# Substitutions in a minibinder against an NlpC/P60 family protein

The target was an NlpC/P60 family protein from Neisseriaceae.

Target sequence: MRILSTAIFLTLALTLSACSSKPKTAPKASQTTSSRAKISIPDHPNTRQEVWFQAFSLVGTPYRYGGSDRNGFDCSGMVQYVYQQATQTALPRTARDIAASSHNISKTQLKSGDLVFFNTGGGTYSHVGIYLGNQEFLHAPSSNGTIRIARLDSPYFAQRFTGARTFMR

Starting binder: EEEEEEEEEEDEEDDLQEEVEKQFAKAVRKMRKMMKGANKEEKKEIRKKFIEAYEQLQKYLLENRLKQ

Modelled complex:
């Protein structure tokens, strides 16, 4: 028959210390994305311009898997570096955690400096870029690429878009 | 660092966009050198003007390209 149900007999008291793990109310807690502390940066035009300029200054820097400095970046390392340089804000390392620490906005609310997320095969927040305005964003494409500008309305990225988010409030 | 990032390849058919990126990146690097001597207010004005110039340039190039 189908397995089903109650292989839970192993949870008899001491099985794997279920009580030592976090409370099981996690499914009913807000959602994984919502449970991370949010980062908020005062929304000033100056700040958005500083983010834009820091981001654009990285065009041509090599992609490097796991990279987070000017010797090479991956997508989230680039975002982390830009926000550190422009706003002195420490962001989480991964695109998923960056998404979880940011605020959701609609695509039509995007302003320069905001974040754009894509599913490029590794899940809902597997790729992140920095929006520059006018349907353009900066990102670090994987493999032998360099940091460059792409269009949000291109067929490839429009089909893979999963969210617009911001730190500016 | 364990970022699960799928490889993606930008289409090389966007040669015009790549050329714009290269030329503008050179301008950005030159501007960064100029800005090293600028005070905070001057840097803000330079960034604003640079962003506006880039946006005008991109609009012009996109209109001349017109399609995919």
């Amino acid at each position: 028959m189908r397995i089903l149900s109650t292989a839970i007999f192993l949870t008899l008291a001491l099985t794997l210390s279920a009580c030592s793990s976090k409370p099981k109310t996690a499914p009913k807690a807000s959602q994984t994305t919502s449970s991370r502390a949010k980062i908020s940066i005062p929304d000033h035009p100056n700040t958005r311009q500083e983010v834009w300029f820091q981001a654009f200054s990285l065009v041509g820097t090599p992609y490097r898997y796991g990279g987070s400095d000017r010797n090479g970046f991956d997508c989230s390392g680039m975002v982390q570096y830009v926000y550190q340089q422009a706003t002195q804000t420490a962001l989480p390392r991964t695109a998923r955690d960056i998404a979880a620490s940011s605020h959701n906005i609609s695509k039509t609310q995007l302003k320069s400096g905001d974040l754009v997320f894509f599913n490029t095969g590794g899940g809902t927040y597997s790729h992140v870029g920095i929006y520059l305005g006018n349907q353009e964003f900066l990102h670090a494409p994987s493999s032998n690429g360099t940091i460059r500008i792409a269009r949000l309305d291109s067929p490839y990225f429009a089909q893979r878009f999963t969210g617009a988010r911001t730190f500016m409030r | 660092e364990e970022e699960e990032e799928e490889e993606e390849e930008e289409d090389e058919e966007d040669d015009l966009q790549e050329e714009v990126e290269k030329q503008f990146a050179k301008a950005v690097r030159k501007m960064r050198k100029m800005m090293k001597g600028a005070n905070k207010e001057e840097k803000k004005e330079i960034r604003k003007k640079f962003i506006e110039a880039y946006e005008q340039l991109q609009k012009y190039l996109l209109e001349n390209r017109l399609k995919q």

All structures and binding outcomes described here were computed, not measured.

## Step 1: E4K+E7Q+A25V

In the binder's first helix, A25 rested against the target's V59, E7 grazed target S142, and E4 had no regular partner. The model rated the variant less likely to bind than the starting design, which remained the working design. No reliable pose emerged. Branched valine may have crowded a spot suited to alanine, though the other substitutions could have contributed.

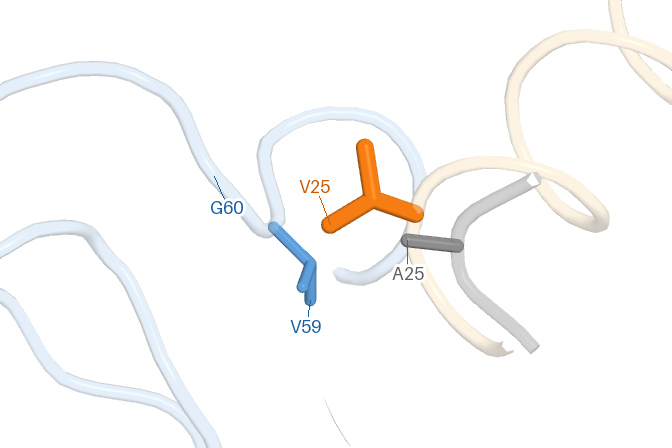
A25V superposed near target V59 and G60, with the old side chain gray, the new one orange and target residues blue. Each close-up shows one of several predicted models, with close polar atoms joined by dashes; the text counts only contacts that most of the models share.

## Step 2: E5F+E21Q+K48V

Binder E21 lay against the target's I149, K48 in the second helix brushed target Q49, and E5 made no lasting contact. Predicted binding was about the same, and the substitutions were not kept. In a different pose, F5 met target S143, Q21 leaned on target R148 and hydrogen-bonded to the I149 backbone, and V48 had no stable partner. New contacts did not add up to an advantage.

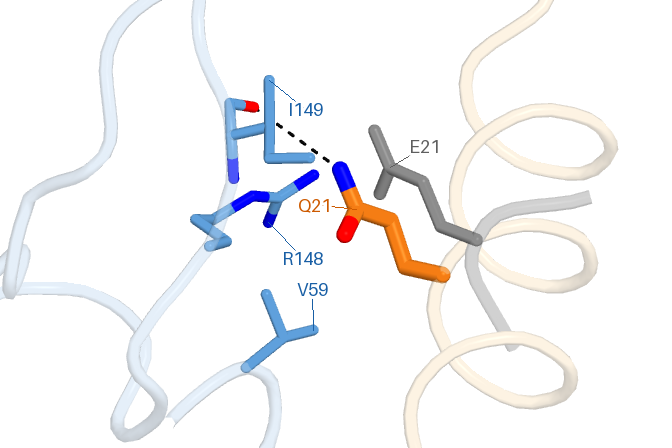
E21Q superposed beside target V59, R148 and I149.

## Step 3: E6R+A25Y+E55Y

Binder E6 and E55 only skimmed the target's T120 and N134, respectively, while A25 sat on its V59. This combination was less likely to bind, by the model, and was dropped. Its placement was uncertain. As with valine, a larger residue at position 25 may have held the helix away from the target.

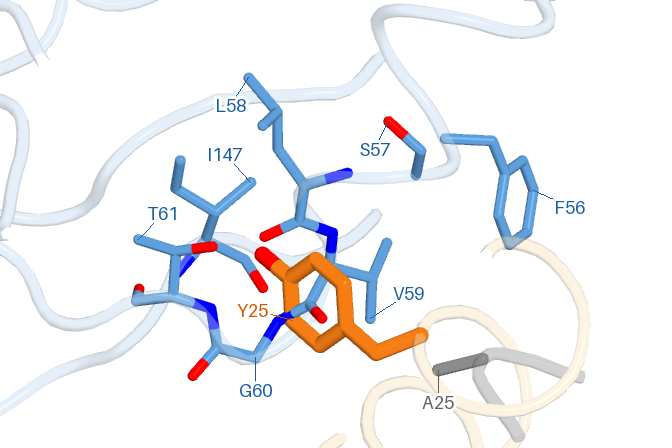
A25Y superposed among target F56, V59, G60 and I147.

## Step 4: E1L+R32K+E55K

Binder R32 packed against the target's S57, close to the like charge of its R70. E55 grazed target N134, and terminal E1 had no steady partner. The modelled chance of binding fell, so the working design stood. Without a dependable pose, the contacts offered no explanation, and the conservative R32K could not be separated from the loss of the glutamates.

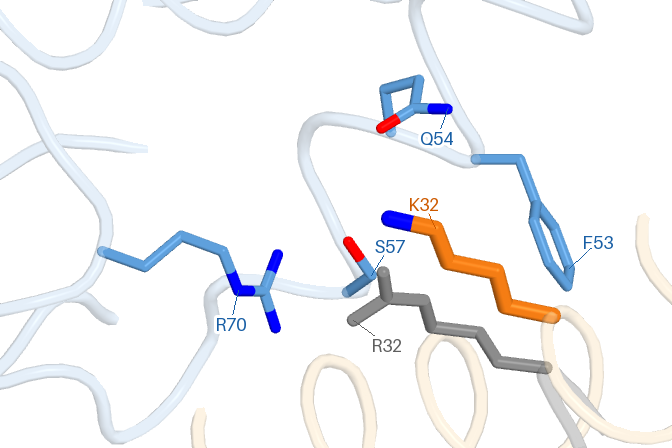
R32K superposed near target F53, Q54, S57 and R70.

## Step 5: E1Y+E4R+Q58Y

Q58, in the binder's second helix, touched and hydrogen-bonded to the target's E136; E1 and E4 lacked regular contacts. The variant came out less likely to bind in the model and was discarded. It had no convincing pose. Tyrosine can donate a hydrogen bond, but its rigid ring may not have reproduced glutamine's reach to the carboxylate.

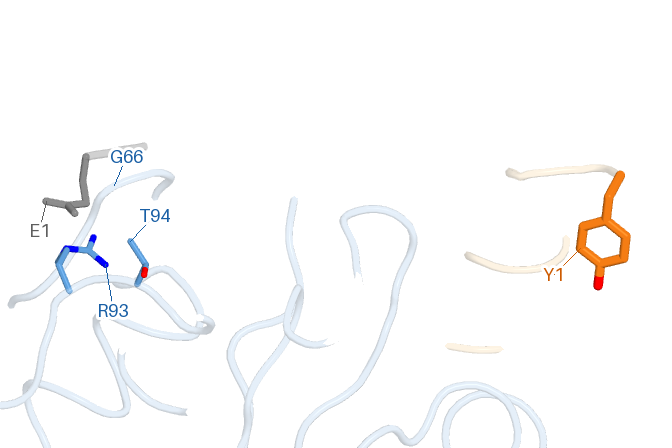
E1Y superposed near target G66, R93 and T94.

## Step 6: E3Q+E6R+E21P

Binder E21 contacted the target's I149, E6 lightly touched its T120, and E3 held nothing consistently. By the model, binding became less likely, and none of these was retained. The complex could not be placed with confidence. Proline lacks the backbone hydrogen that a helix needs, so it plausibly distorted the first helix at the interface.

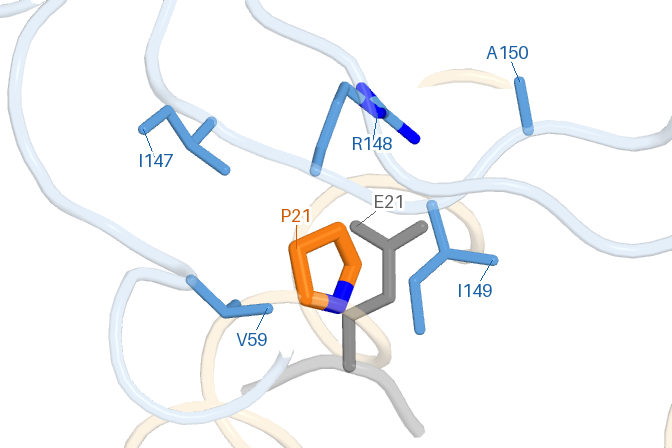
E21P superposed beside target V59, R148 and I149.

## Step 7: E18Y+E21L+R47N

Binder E18 formed a salt bridge with the target's R148, and E21 lay on its I149. Binder R47 stretched across target Q49 and F53 and paired with E50. The model judged the result less likely to bind, leaving the working design unchanged. No pose was trustworthy. Neither tyrosine nor asparagine can form a salt bridge, a likely cost, although leucine's share was unknown.

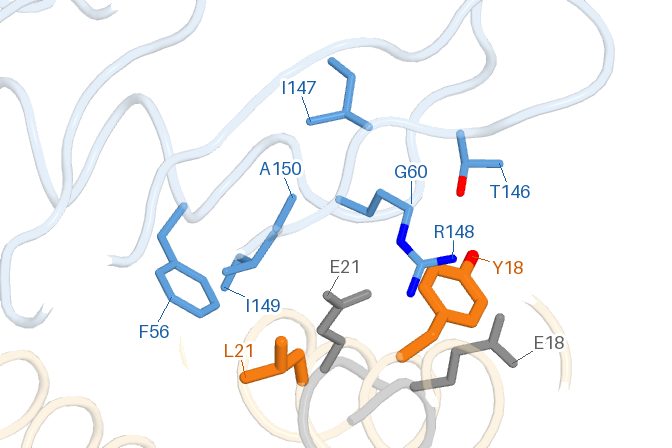
E21L and E18Y superposed near target I147, R148 and I149.

## Step 8: E8Q+E21D+L62R

Of these binder residues, only E21 had a steady partner, the target's I149. Binding was predicted to be less likely, and the variant was set aside. It found no secure orientation. Aspartate kept the charge but is shorter and a poorer helix former than glutamate, so it may have lost the reach to I149.

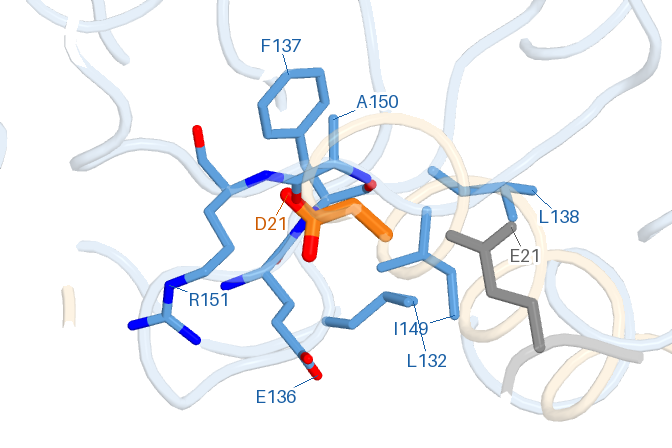
E21D superposed near target E136, L138 and I149.

## Step 9: E6L+M35I+F50L

Binder M35 and F50, on opposite helices, both packed against the target's F53, while E6 brushed its T120. The model saw little change in the likelihood of binding, and the working design stayed. The pose shifted: L6 settled on target P141, I35 lost steady contact, and L50 only grazed F53. The new hydrophobic contact may have offset thinner packing around F53.

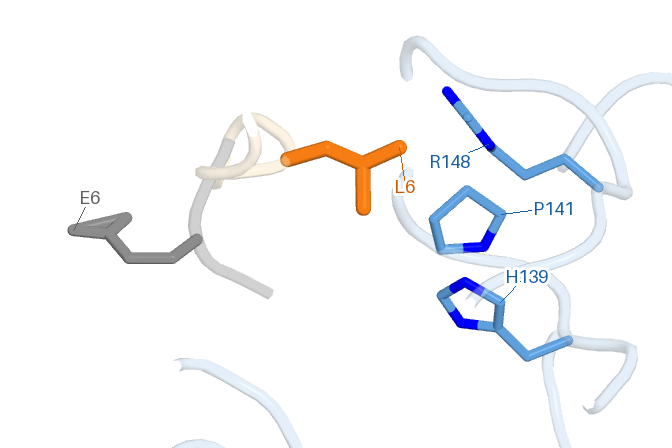
E6L superposed near target H139, P141 and R148.

## Step 10: E1M+E3P+E55G

Binder E1 and E3 had no consistent partners, and E55 just reached the target's N134. This variant was less likely to bind, by the model, and went no further. Its pose was unresolved, and the old contacts did not explain why. Proline and glycine can both destabilize helices, but variants with other residues at these positions had also fared worse.

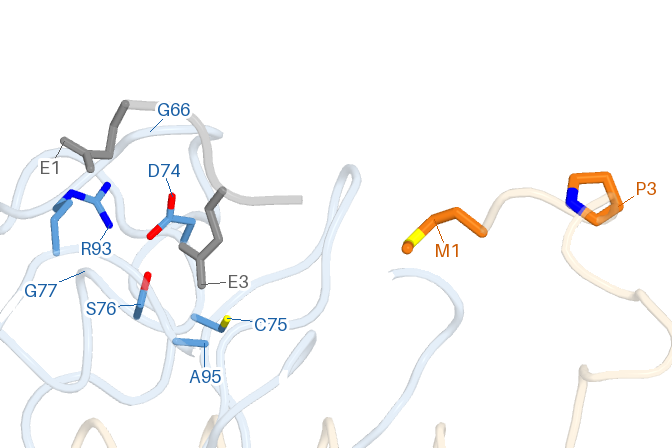
E3P and E1M superposed near target D74, C75 and R93.

## Step 11: E3L+E10D+F24Q

Binder F24 lay against the target's aromatic W52 and F56; E3 and E10 made no regular contact. The computed prospect of binding declined, so the substitutions were abandoned. No credible pose was found. A polar amide was probably a poor replacement for a ring covering this hydrophobic patch, though F24Q was not tested alone.

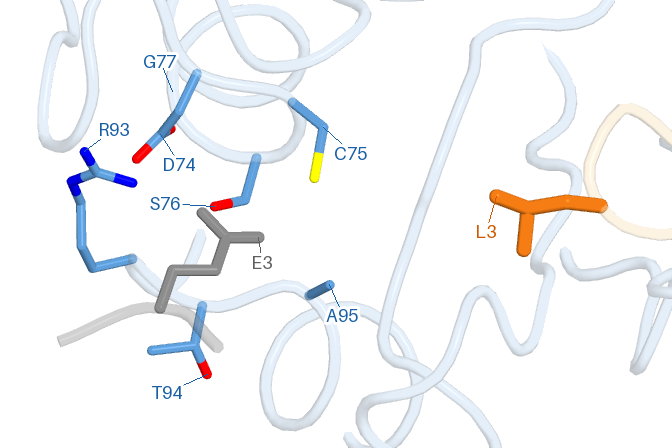
E3L superposed near target D74, C75 and R93.

## Step 12: E1Q+R47K+K48V

Binder R47 bridged to the target's E50 and packed on its Q49 and F53. K48 skimmed target Q49, and E1 had no fixed partner. The model found binding less likely, and the working design was kept. The placement was again doubtful. K48V had been tolerated in step 2, which pointed tentatively to the other substitutions. Lysine, like asparagine earlier, lacks the flat guanidinium group that may have served both packing and charge pairing.

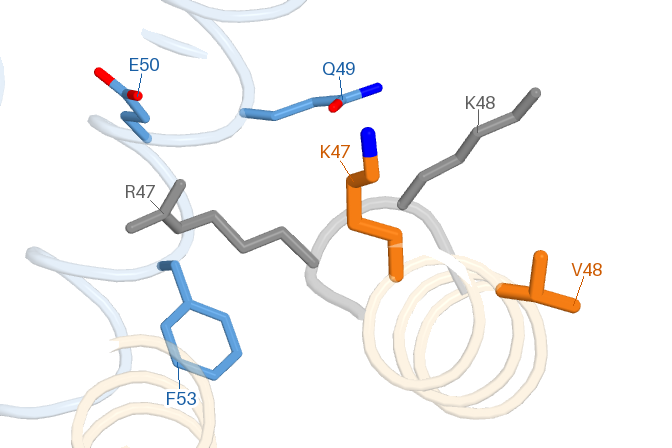
R47K and K48V superposed beside target Q49, E50 and F53.

## Step 13: E10F+V28W+E55Y

Binder V28 nestled against the target's F56 and S57, E55 grazed its N134, and E10 lacked a stable contact. With these substitutions the binder was modelled as less likely to bind, and they were rejected. There was no reliable pose to inspect. Tryptophan may have been too bulky for valine's space, though E55Y had also appeared in an earlier setback.

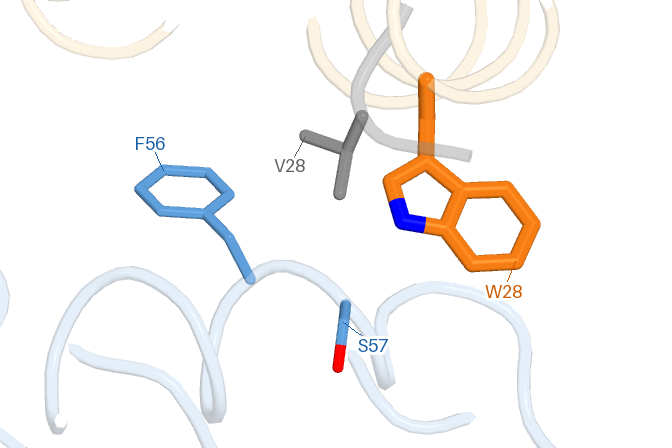
V28W beside target F56 and S57.

## Step 14: E4Q+E5G+V28L

Binder V28 supplied the only steady contacts here, to the target's F56 and S57. Once more the model made binding less likely, and the starting sequence remained the working design. The pose was uncertain. Leucine and tryptophan together suggested little spare room at position 28, although glycine might also have loosened the start of the helix.

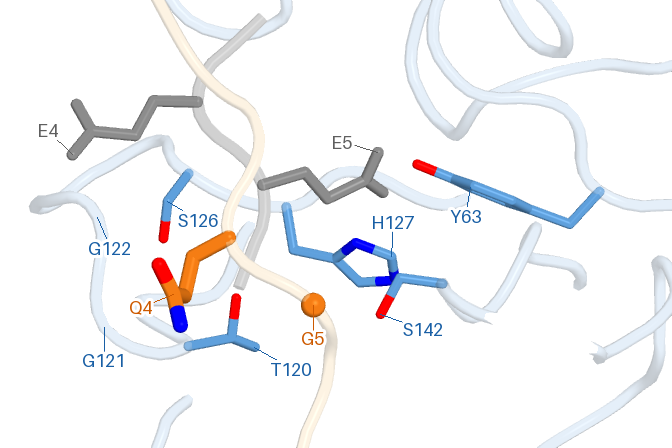
E4Q and E5G superposed near target Y63, T120 and S142.

## Step 15: E9A+E12K+R32K

Binder E9 and E12 had no persistent contacts, and R32 lay on the target's S57 near its positively charged R70. This variant was far more likely to bind, by the model, and became the working design.

The binder adopted a different pose, in which K32 packed against target F53 and hydrogen-bonded to Q54, though it remained near R70. A9 and K12 still had no steady partners. Lysine could offer its aliphatic stem to the ring and its amine to the amide, but R32K had also been part of the poorer variant in step 4. The gain therefore belonged to the combination, perhaps helped by reduced charge repulsion within the binder's very acidic N-terminal stretch.

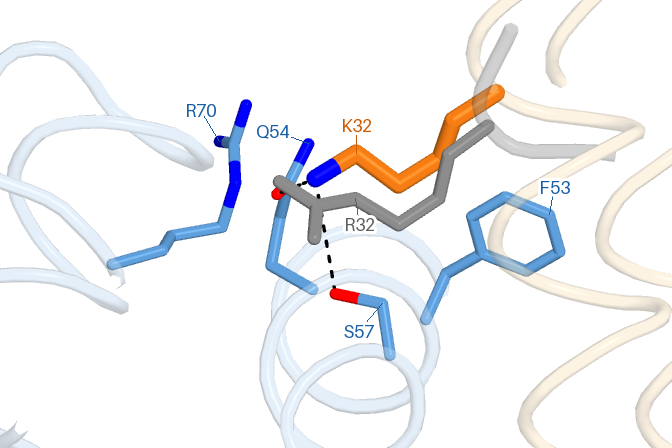
R32K superposed among target F53, Q54, S57 and R70.

## Step 16: D11K+Q17R+E21Q

In the new working design, binder E21 packed on the target's I149 but sat close to the like charge of its E136. Q17 brushed that same glutamate, and D11 had no regular partner. The model rated the variant far more likely to bind, and all the substitutions were carried forward.

With a shift in pose, Q21 kept I149 and hydrogen-bonded to target E136, while K11 and R17 made no steady contacts. Binder Q58 gained hydrogen bonds to target N134 and E136, and K32 was no longer close to target R70. Glutamine plausibly turned a repulsion into a hydrogen bond while preserving side-chain length. E21Q had brought no gain with other partners and another pose in step 2, so any benefit probably depended on context.

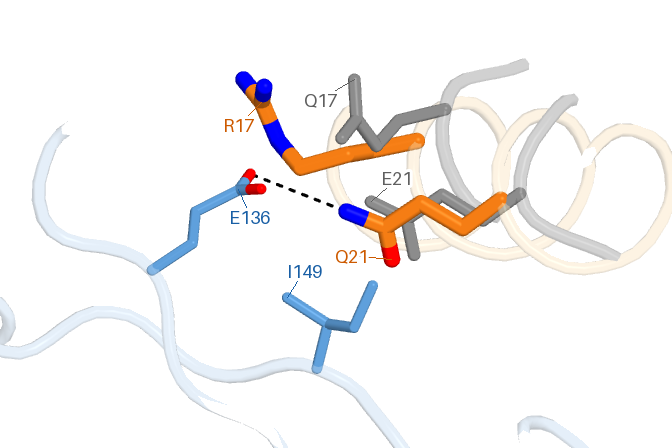
E21Q and Q17R with target E136 and I149.

## What the target wanted

The best design carried E9A+D11K+E12K+Q17R+E21Q+R32K. It was far more likely to bind than the start, by the model, and its interface was confidently predicted.

Final binder: EEEEEEEEAEKKEDDLREEVQKQFAKAVRKMKKMMKGANKEEKKEIRKKFIEAYEQLQKYLLENRLKQ

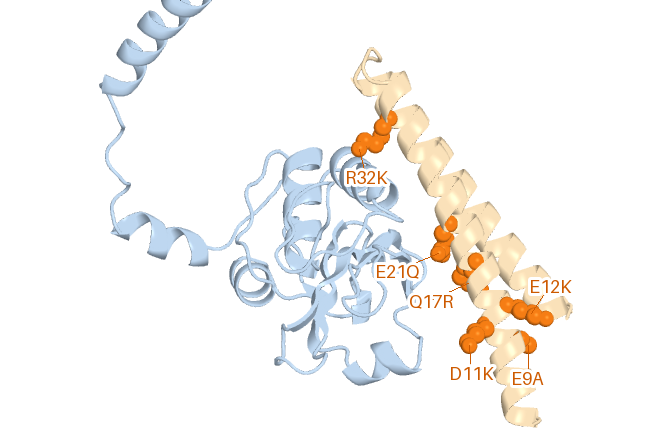
The final complex, with the target pale blue, the binder pale orange and side chains differing from the start as orange spheres.

The predictions favored a hydrophobic face over the target's W52, F53, F56 and V59, supplied by binder F24, A25, V28, M31, M35, F50, I51 and Y54. Aromatic character at 24 and compact side chains at 25 and 28 seemed best, while 35 and 50 tolerated other hydrophobic residues.

Around that face, they favored complementary polar groups: binder E18 against target R148, binder R47 against target E50, and neutral donors Q21, Y54 and Q58 around target E136. Binder K32 hydrogen-bonded to target Q54 and S57, and R29 to the target backbone at S57 and V59.

The predictions argued against bulk at 25 or 28, proline within the helices, loss of the salt bridges, and an acid facing target E136. Both gains also reduced negative charge at binder positions 9 to 12, although removing acids elsewhere often accompanied setbacks. Because substitutions always came in groups, each of these preferences remained an inference.